A helical minibinder against the regulatory protein MerR

The starting design is a 94-residue minibinder that lays its first two helices against a largely helical patch on the regulatory protein MerR from Planctomycetia. The target sequence shown may be a single domain of that protein. Every structure and binding outcome described here comes from computation rather than experiment.

Target sequence: MTELQNIEERLARIEDVLQSLQLPKKEKYFYSTAEVAERLGLSQWYVRRLCALGEIKAEKHPENGRFLIPAKEVQRIESRRDALK

Starting design: HLKSPNEVFDELLDEAFDRIVERQLGGVSDRELRRRVKLEILHRLHVFRQYLNRRYGGYVYIIPEQRREIERELEELAREIERDAARQVREELQ

Predicted structure:
């Protein structure tokens, strides 16, 4: 009990420090084309076409066929934002 | 009946992209060449979409007269894109 409470308090403090540093909060594992488009200031149409061409690495949702863009791919795209203009 | 700007833009640009690719790249088997030419076509249509959004993006709906005007402008651009795509293919196959 005391050890668990101490561990929980330390975890809460670490979380507070992370928030105070404005570090990324919990991120999605996948983004939709609409979310990526909004994030990059592009049309969803353009993002969908880039996914279809393989310029944005994406998986397709098994049930509805929509593109699912991994968070690490979104990070890659953001670091190379000018290449997508 | 009536469609939003984004619906009209998506429909017309998808149709134009697919048609240009079929006409200009249907006989091209080099996958890397096809990919590069497709990206150039897509970029040109993306730039046109930005123009359409500036001119028509503020409307709730696109009326038939506006749609016909967009189609006319897109047809003119598509002819230019097709000429440039054909040139690029010829130059890269030489």
């Amino acid at each position: 009990m005391t050890e668990l409470q101490n561990i929980e308090e330390r975890l809460a403090r670490i979380e507070d420090v992370l928030q105070s540093l404005q570090l990324p909060k919990k991120e999605k594992y996948f983004y939709s084309t609409a979310e990526v488009a909004e994030r990059l200031g592009l049309s969803q149409w353009y993002v969908r076409r880039l996914c279809a061409l393989g310029e944005i690495k994406a998986e397709k949702h098994p049930e509805n066929g929509r593109f699912l863009i991994p968070a690490k791919e979104v990070q890659r795209i953001e670091s190379r934002r000018d290449a997508l203009k | 009946h009536l469609k939003s700007p984004n619906e009209v833009f998506d429909e017309l640009l998808d149709e134009a992209f697919d048609r240009i690719v079929e006409r200009q790249l249907g006989g091209v088997s080099d996958r890397e060449l096809r990919r590069r030419v497709k990206l150039e076509i897509l970029h040109r249509l993306h730039v046109f979409r930005q123009y359409l959004n500036r001119r028509y993006g503020g409307y709730v709906y696109i009326i038939p007269e506006q749609r016909r005007e967009i189609e006319r402008e897109l047809e003119e651009l598509a002819r230019e894109i097709e000429r440039d795509a054909a040139r690029q293919v010829r130059e890269e196959l030489q």

On binder helix 1, Asp10, Leu13 and Asp14 gather around target Trp45, while Asp14, Phe17 and Asp18 meet target Arg49. On helix 2, binder Leu42 lies among target Trp45, Tyr46, Arg49 and Leu50. To one side of it, binder Arg35, Lys38 and Leu39 cover target Leu53 and Glu55. To the other, binder His46 rests on target Tyr46, and binder Arg49 on target Ser43 and Trp45. Each step is compared with the reference, meaning the best design so far, which is initially the starting design.

Step 1. The first change is Asp14Glu, on helix 1, where the aspartate forms a hydrogen bond to target Trp45 and a salt bridge with target Arg49. With this variant, binding is expected to decrease relative to the reference, and the change is dropped. Glutamate keeps both interactions, but its neighbours shift. Binder Asp10 loses its hold on target Trp45 and Arg48, and binder Arg49 leaves Trp45. In exchange, binder Leu45 packs on Trp45 and binder Arg35 bonds to the backbone of target Leu53. The extra methylene probably preserves the local bonds at the expense of the surrounding fit.

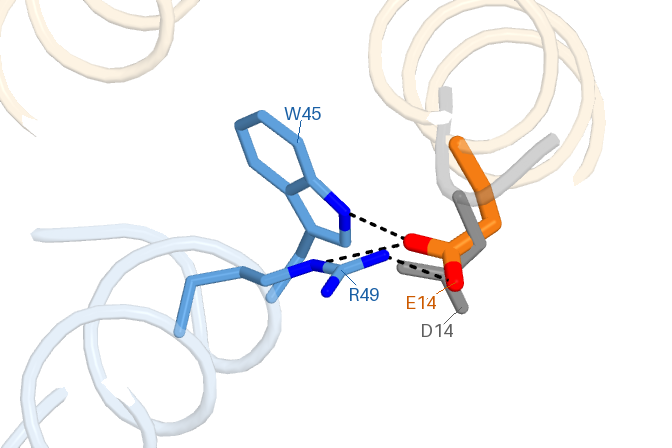
Asp14Glu beside target Trp45 and Arg49, with the old side chain in gray, the new one in orange and target residues in blue. Only one of the repeated predictions is pictured each time, with dashes for its possible hydrogen bonds; the text goes by what most predictions agree on, which may be fewer bonds.

Step 2. Leu42Phe alters the helix 2 residue that sits among target Trp45, Tyr46, Arg49 and Leu50. The resulting design is predicted to be a far looser binder than the reference and is set aside. No reliable bound arrangement emerges, so its contacts cannot be read. A plausible explanation is that a rigid aromatic ring is too bulky for a hollow that leucine already fills.

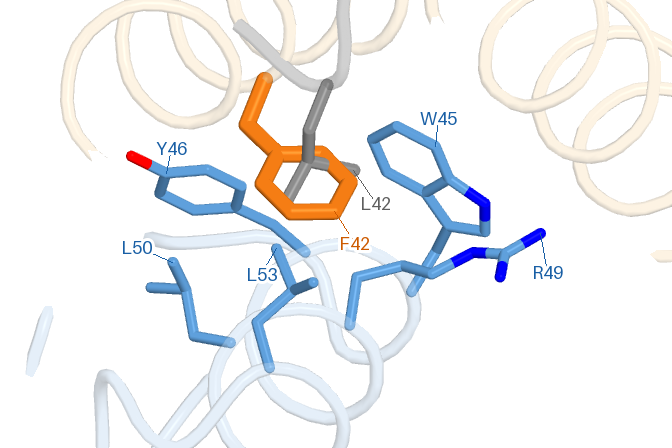
Leu42Phe with target Trp45, Tyr46, Arg49, Leu50 and Leu53.

Step 3. Gln50Glu places a negative charge on helix 2, at a residue that has no lasting contact with the target. Versus the reference, the variant is predicted to bind better, and it becomes the new reference. Glu50 makes no stable contact either, so the contacts do not explain the gain. Longer-range attraction to the target's basic residues, or an effect on the binder's own helix, is possible.

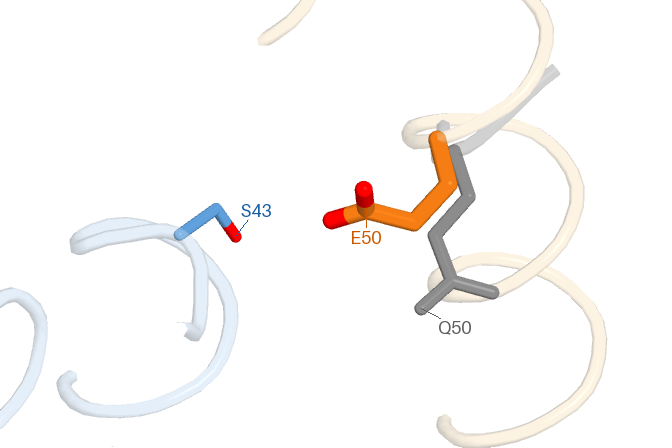
Gln50Glu with target Ser43.

Step 4. His46Ile replaces the helix 2 imidazole that lies against target Tyr46. This change strongly disfavors binding in the model and is not kept. The variant cannot be placed on the target with confidence. Histidine's small, flat, polar ring may suit the tyrosine in a way that a branched aliphatic side chain cannot reproduce.

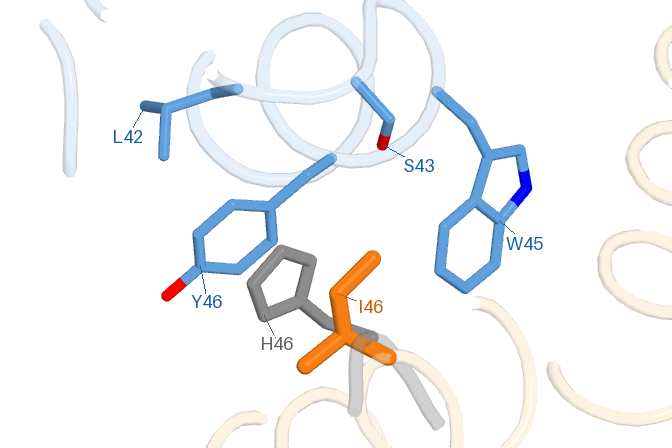
His46Ile with target Leu42, Ser43, Trp45 and Tyr46.

Step 5. Glu50Asp shortens the acidic side chain at binder position 50, which has no persistent partner on the target. Binding is expected to stay about level with the reference, so Glu50 remains. Aspartate likewise finds no partner. The similar results for the two acids suggest that charge matters more here than reach.

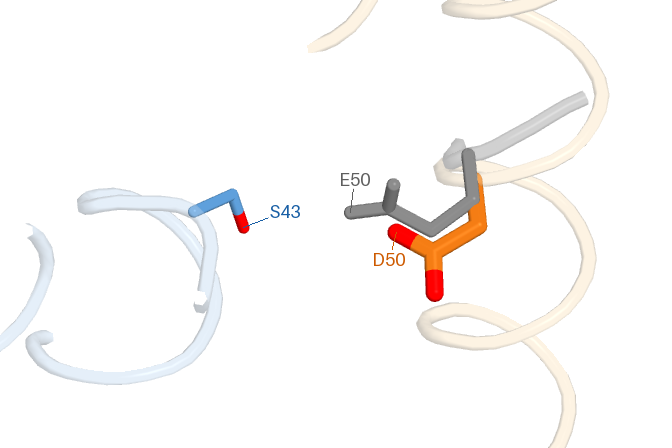
Glu50Asp with target Ser43.

Step 6. Leu45Gln puts a polar amide on helix 2, where the leucine only grazes target Trp45. The variant is modelled as a much looser binder than the reference and is discarded. It yields no trustworthy pose. So large a loss from so light a contact suggests that Leu45 also has a supporting role, perhaps holding the binder's helices together or keeping water away from the tryptophan.

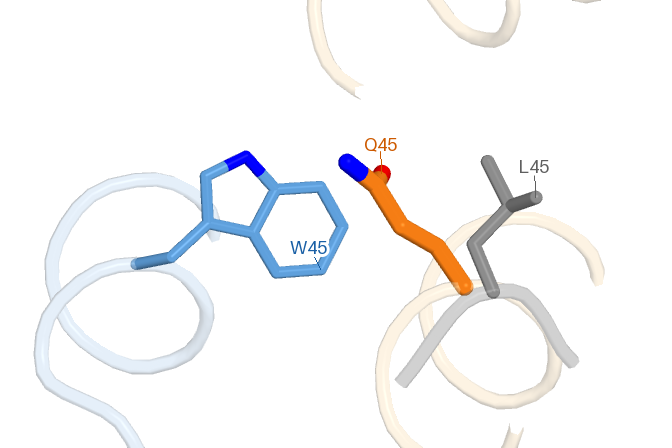
Leu45Gln, overlaid on the reference pose, with target Trp45.

Step 7. Leu45Met exchanges the same leucine, at the edge of target Trp45, for an unbranched hydrophobic side chain. Versus the reference, it is predicted to bind worse, and leucine stays. Met45 packs more fully against the tryptophan, so added contact does not guarantee a gain. The loss is smaller than with glutamine, which suggests that the position needs hydrophobic character and also prefers leucine's compact, less flexible shape.

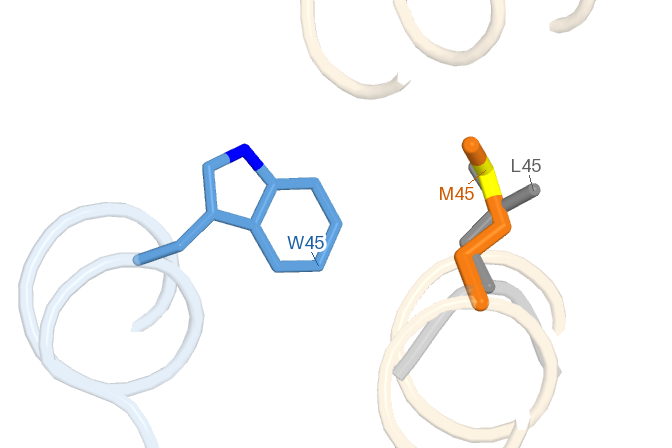
Leu45Met with target Trp45.

Step 8. Asp14Arg and Glu50Lys together turn two binder acids into bases. Asp14 bonds to target Trp45 and Arg49, whereas Glu50 has no regular contact. The pair is predicted to disfavor binding strongly and is not carried forward. No dependable complex is obtained. Arginine at position 14 would replace a salt bridge with repulsion from target Arg49, but Lys50 also reverses a charge that appeared helpful, and the two effects cannot be separated.

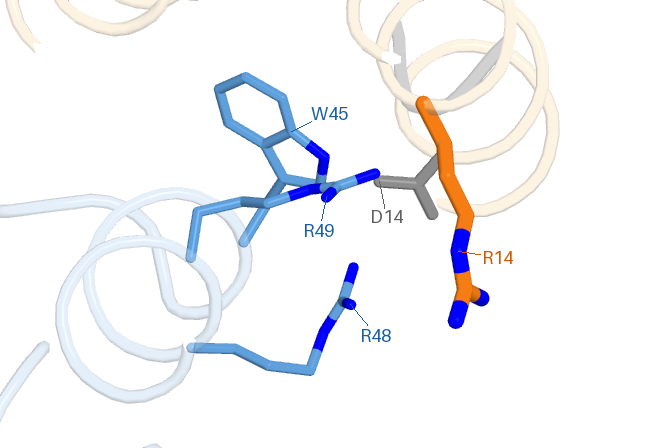
Asp14Arg, overlaid on the reference pose, with target Trp45, Arg48 and Arg49.

Step 9. Leu39Tyr and Leu42Phe introduce two aromatic rings on helix 2. Leu39 lies on target Leu53 and Glu55, and binder Leu42 on target Trp45, Tyr46, Arg49 and Leu50. Binding is expected to fall far below that of the reference, which is retained. The model does not settle on a convincing pose. Leu42Phe alone caused a large loss in step 2, so this result says little about tyrosine at position 39.

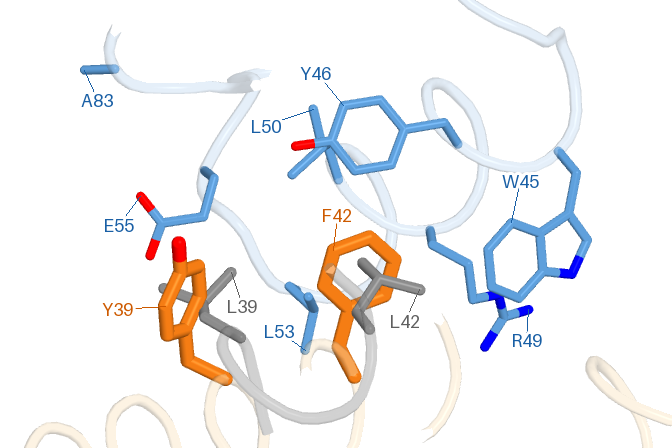
Leu39Tyr and Leu42Phe with target residues including Trp45, Tyr46, Arg49, Leu50, Leu53 and Glu55.

Step 10. Leu13Met and Leu45Gln alter two binder leucines near target Trp45, the first packed against it from helix 1 and the second just brushing it from helix 2. The resulting design is predicted to be a far looser binder than the reference, and neither change is kept. Its position on the target is uncertain. Leu45Gln is enough to produce such a loss, as step 6 shows, so the effect of Met13 remains unknown.

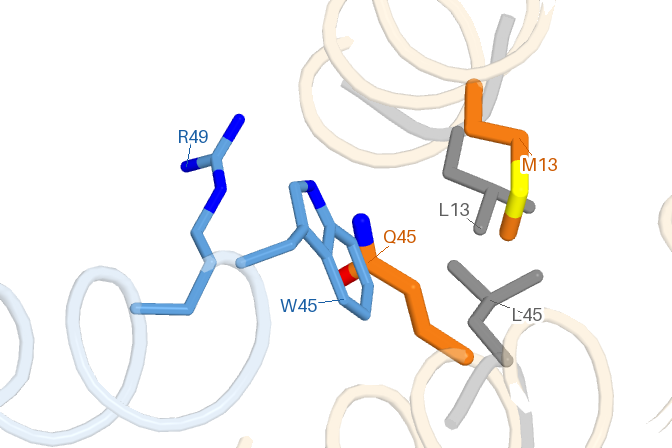
Leu13Met and Leu45Gln, overlaid on the reference pose, with target Trp45 and Arg49.

Step 11. Leu13Asn changes the helix 1 leucine that leans on target Trp45. Versus the reference, the variant is computed to bind far worse, and it is dropped. Asn13 still lies against the tryptophan, so the difference is probably in the quality of that contact. A short polar amide offers less nonpolar surface to the indole ring, is costly to remove from water and favors a helix less than leucine does.

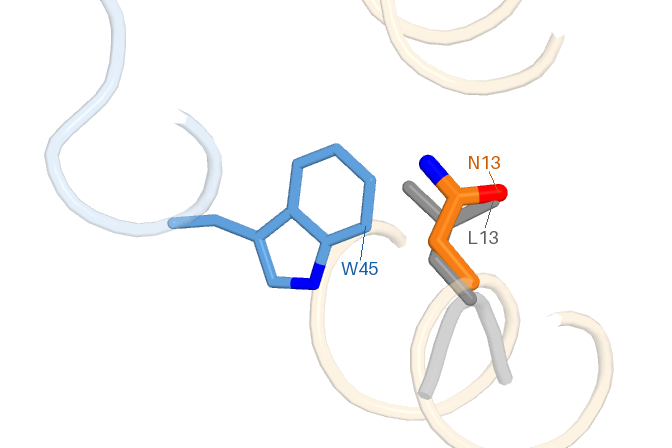
Leu13Asn with target Trp45.

Step 12. Lys38Ala trims a long, positively charged helix 2 side chain that rests on target Leu53. The change favors binding in the model, and this design, which also carries Glu50, becomes the reference. Ala38 still packs on Leu53, and binder Arg35 gains a hydrogen bond to that residue's backbone. A methyl group appears sufficient for the contact. Removing a flexible, charged side chain from beside a hydrophobic residue may allow a closer fit.

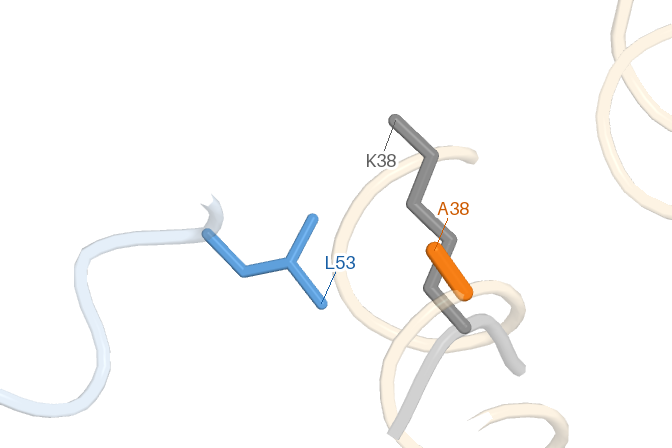
Lys38Ala with target Leu53.

Step 13. Asp14Lys and His46Phe change one residue on each contacting helix. Asp14 bonds to target Trp45 and Arg49, and His46 sits against target Tyr46. Binding is expected to decrease sharply relative to the reference, and both changes are set aside. No credible binding mode is found. Lysine would bring a like charge up to target Arg49, and phenylalanine is larger than histidine and lacks its polar nitrogens. Either or both could be responsible.

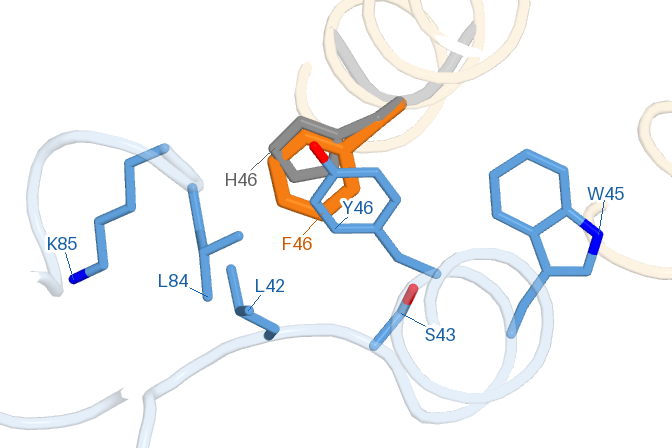
His46Phe, overlaid on the reference pose, with target Leu42, Ser43, Trp45, Tyr46, Leu84 and Lys85.

Step 14. Asp18Glu lengthens the helix 1 acid that forms a salt bridge with target Arg49. The variant is predicted to be about as tight a binder as the reference, so Asp18 stays. Glu18 keeps the salt bridge. This position seems more tolerant of length than position 14, perhaps because it pairs only with a flexible arginine and need not also satisfy the tryptophan.

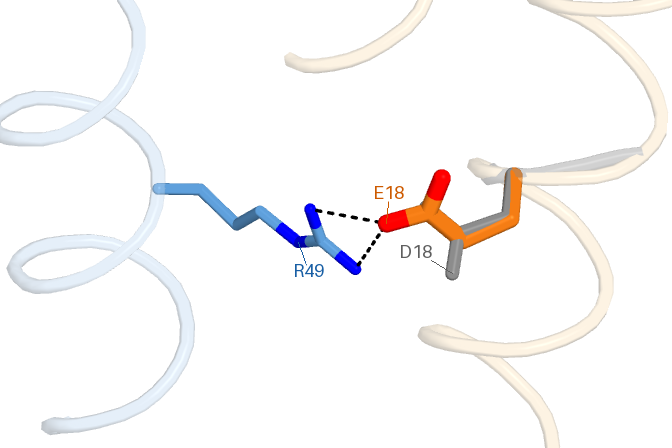
Asp18Glu with target Arg49.

Step 15. Asp10Met substitutes a hydrophobic side chain for the helix 1 aspartate that packs on target Trp45 and pairs with target Arg48. Versus the reference, it is predicted to bind worse and is not adopted. Met10 makes only glancing contact with either residue, and binder Asp14 picks up a salt bridge to Arg48. That new pairing apparently does not make up for the lost charge and packing at position 10.

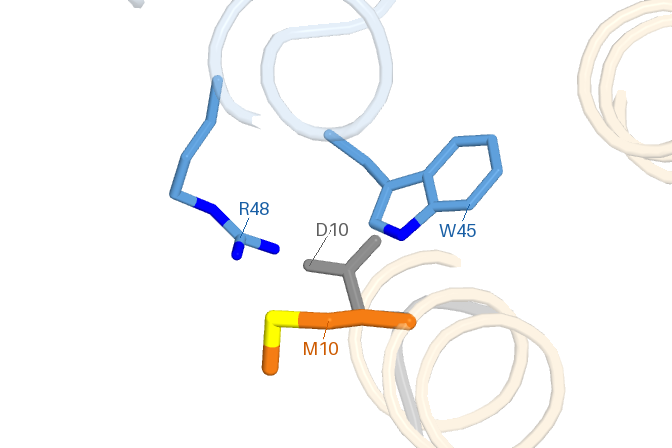
Asp10Met with target Trp45 and Arg48.

Step 16. His1Asn alters the loop at the binder's N terminus, and Ala85Val alters its third helix. Neither original residue is in sustained contact with the target. Together the changes have a roughly neutral influence on predicted binding, and the reference stands. The new side chains do not engage the target either, which is consistent with the lack of effect.

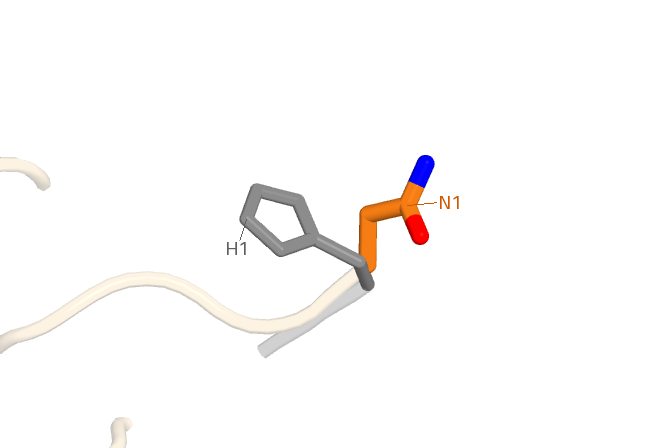
His1Asn, with no target residue near enough to be drawn.

Step 17. Leu39Phe and Asn53Met both lie on helix 2. Leu39 packs on target Leu53 and Glu55, while binder Asn53 has no consistent contact. Binding is expected to increase relative to the reference, and both changes are kept. Phe39 retains the contact with Glu55 and now packs on target Leu50 in place of Leu53. Binder His43 gains packing against target Lys85 and a hydrogen bond to its backbone, while binder Arg35 loses its bond to the Leu53 backbone. Met53 stays clear of the target. The larger ring may fill spare room near Leu50, but neither change is tested alone, so the gain belongs to the pair.

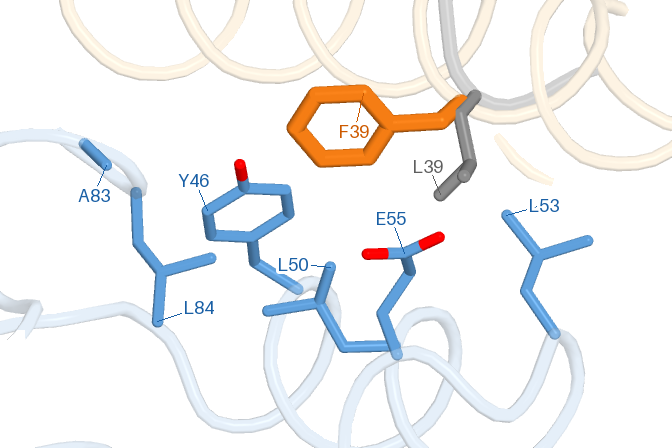
Leu39Phe with target Tyr46, Leu50, Leu53, Glu55, Ala83 and Leu84.

The best design overall is that of step 17, carrying Lys38Ala, Leu39Phe, Gln50Glu and Asn53Met. It is predicted to bind far better than the starting design, and its interface is modelled with confidence.

Final design: HLKSPNEVFDELLDEAFDRIVERQLGGVSDRELRRRVAFEILHRLHVFREYLMRRYGGYVYIIPEQRREIERELEELAREIERDAARQVREELQ

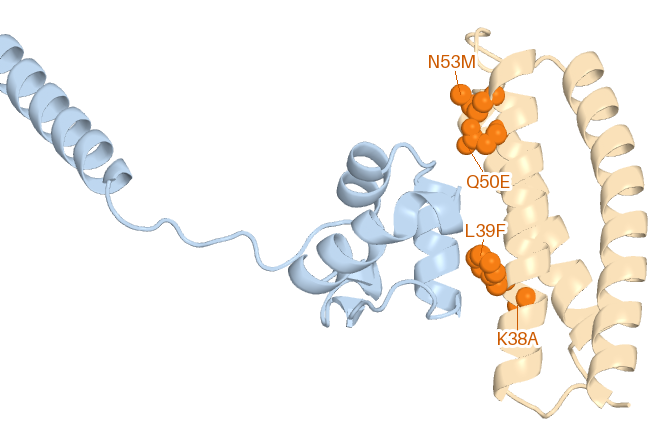
The final complex, with the target in pale blue, the binder in pale orange and the side chains that differ from the start as orange spheres.

For this target, the predictions favor a close hydrophobic fit around Trp45, Tyr46, Leu50 and Leu53, bordered by acids facing Arg49. On the binder, that means leucine at positions 13, 42 and 45, and histidine at 46 against the target tyrosine. Aspartate is preferred at 10 and 14, while either acid serves at 18 and, away from direct contact, at 50. Alanine suits position 38, and phenylalanine at 39 is favored in combination with Met53. Binder Phe17, Arg35, His43 and Arg49 complete the interface, although no step tests them. The predictions argue against polar side chains at 13 or 45, phenylalanine at 42, isoleucine at 46, methionine at 10 or 45, and a longer acid at 14. A positive charge at 14 also looks unfavorable, though it is only tried alongside other changes.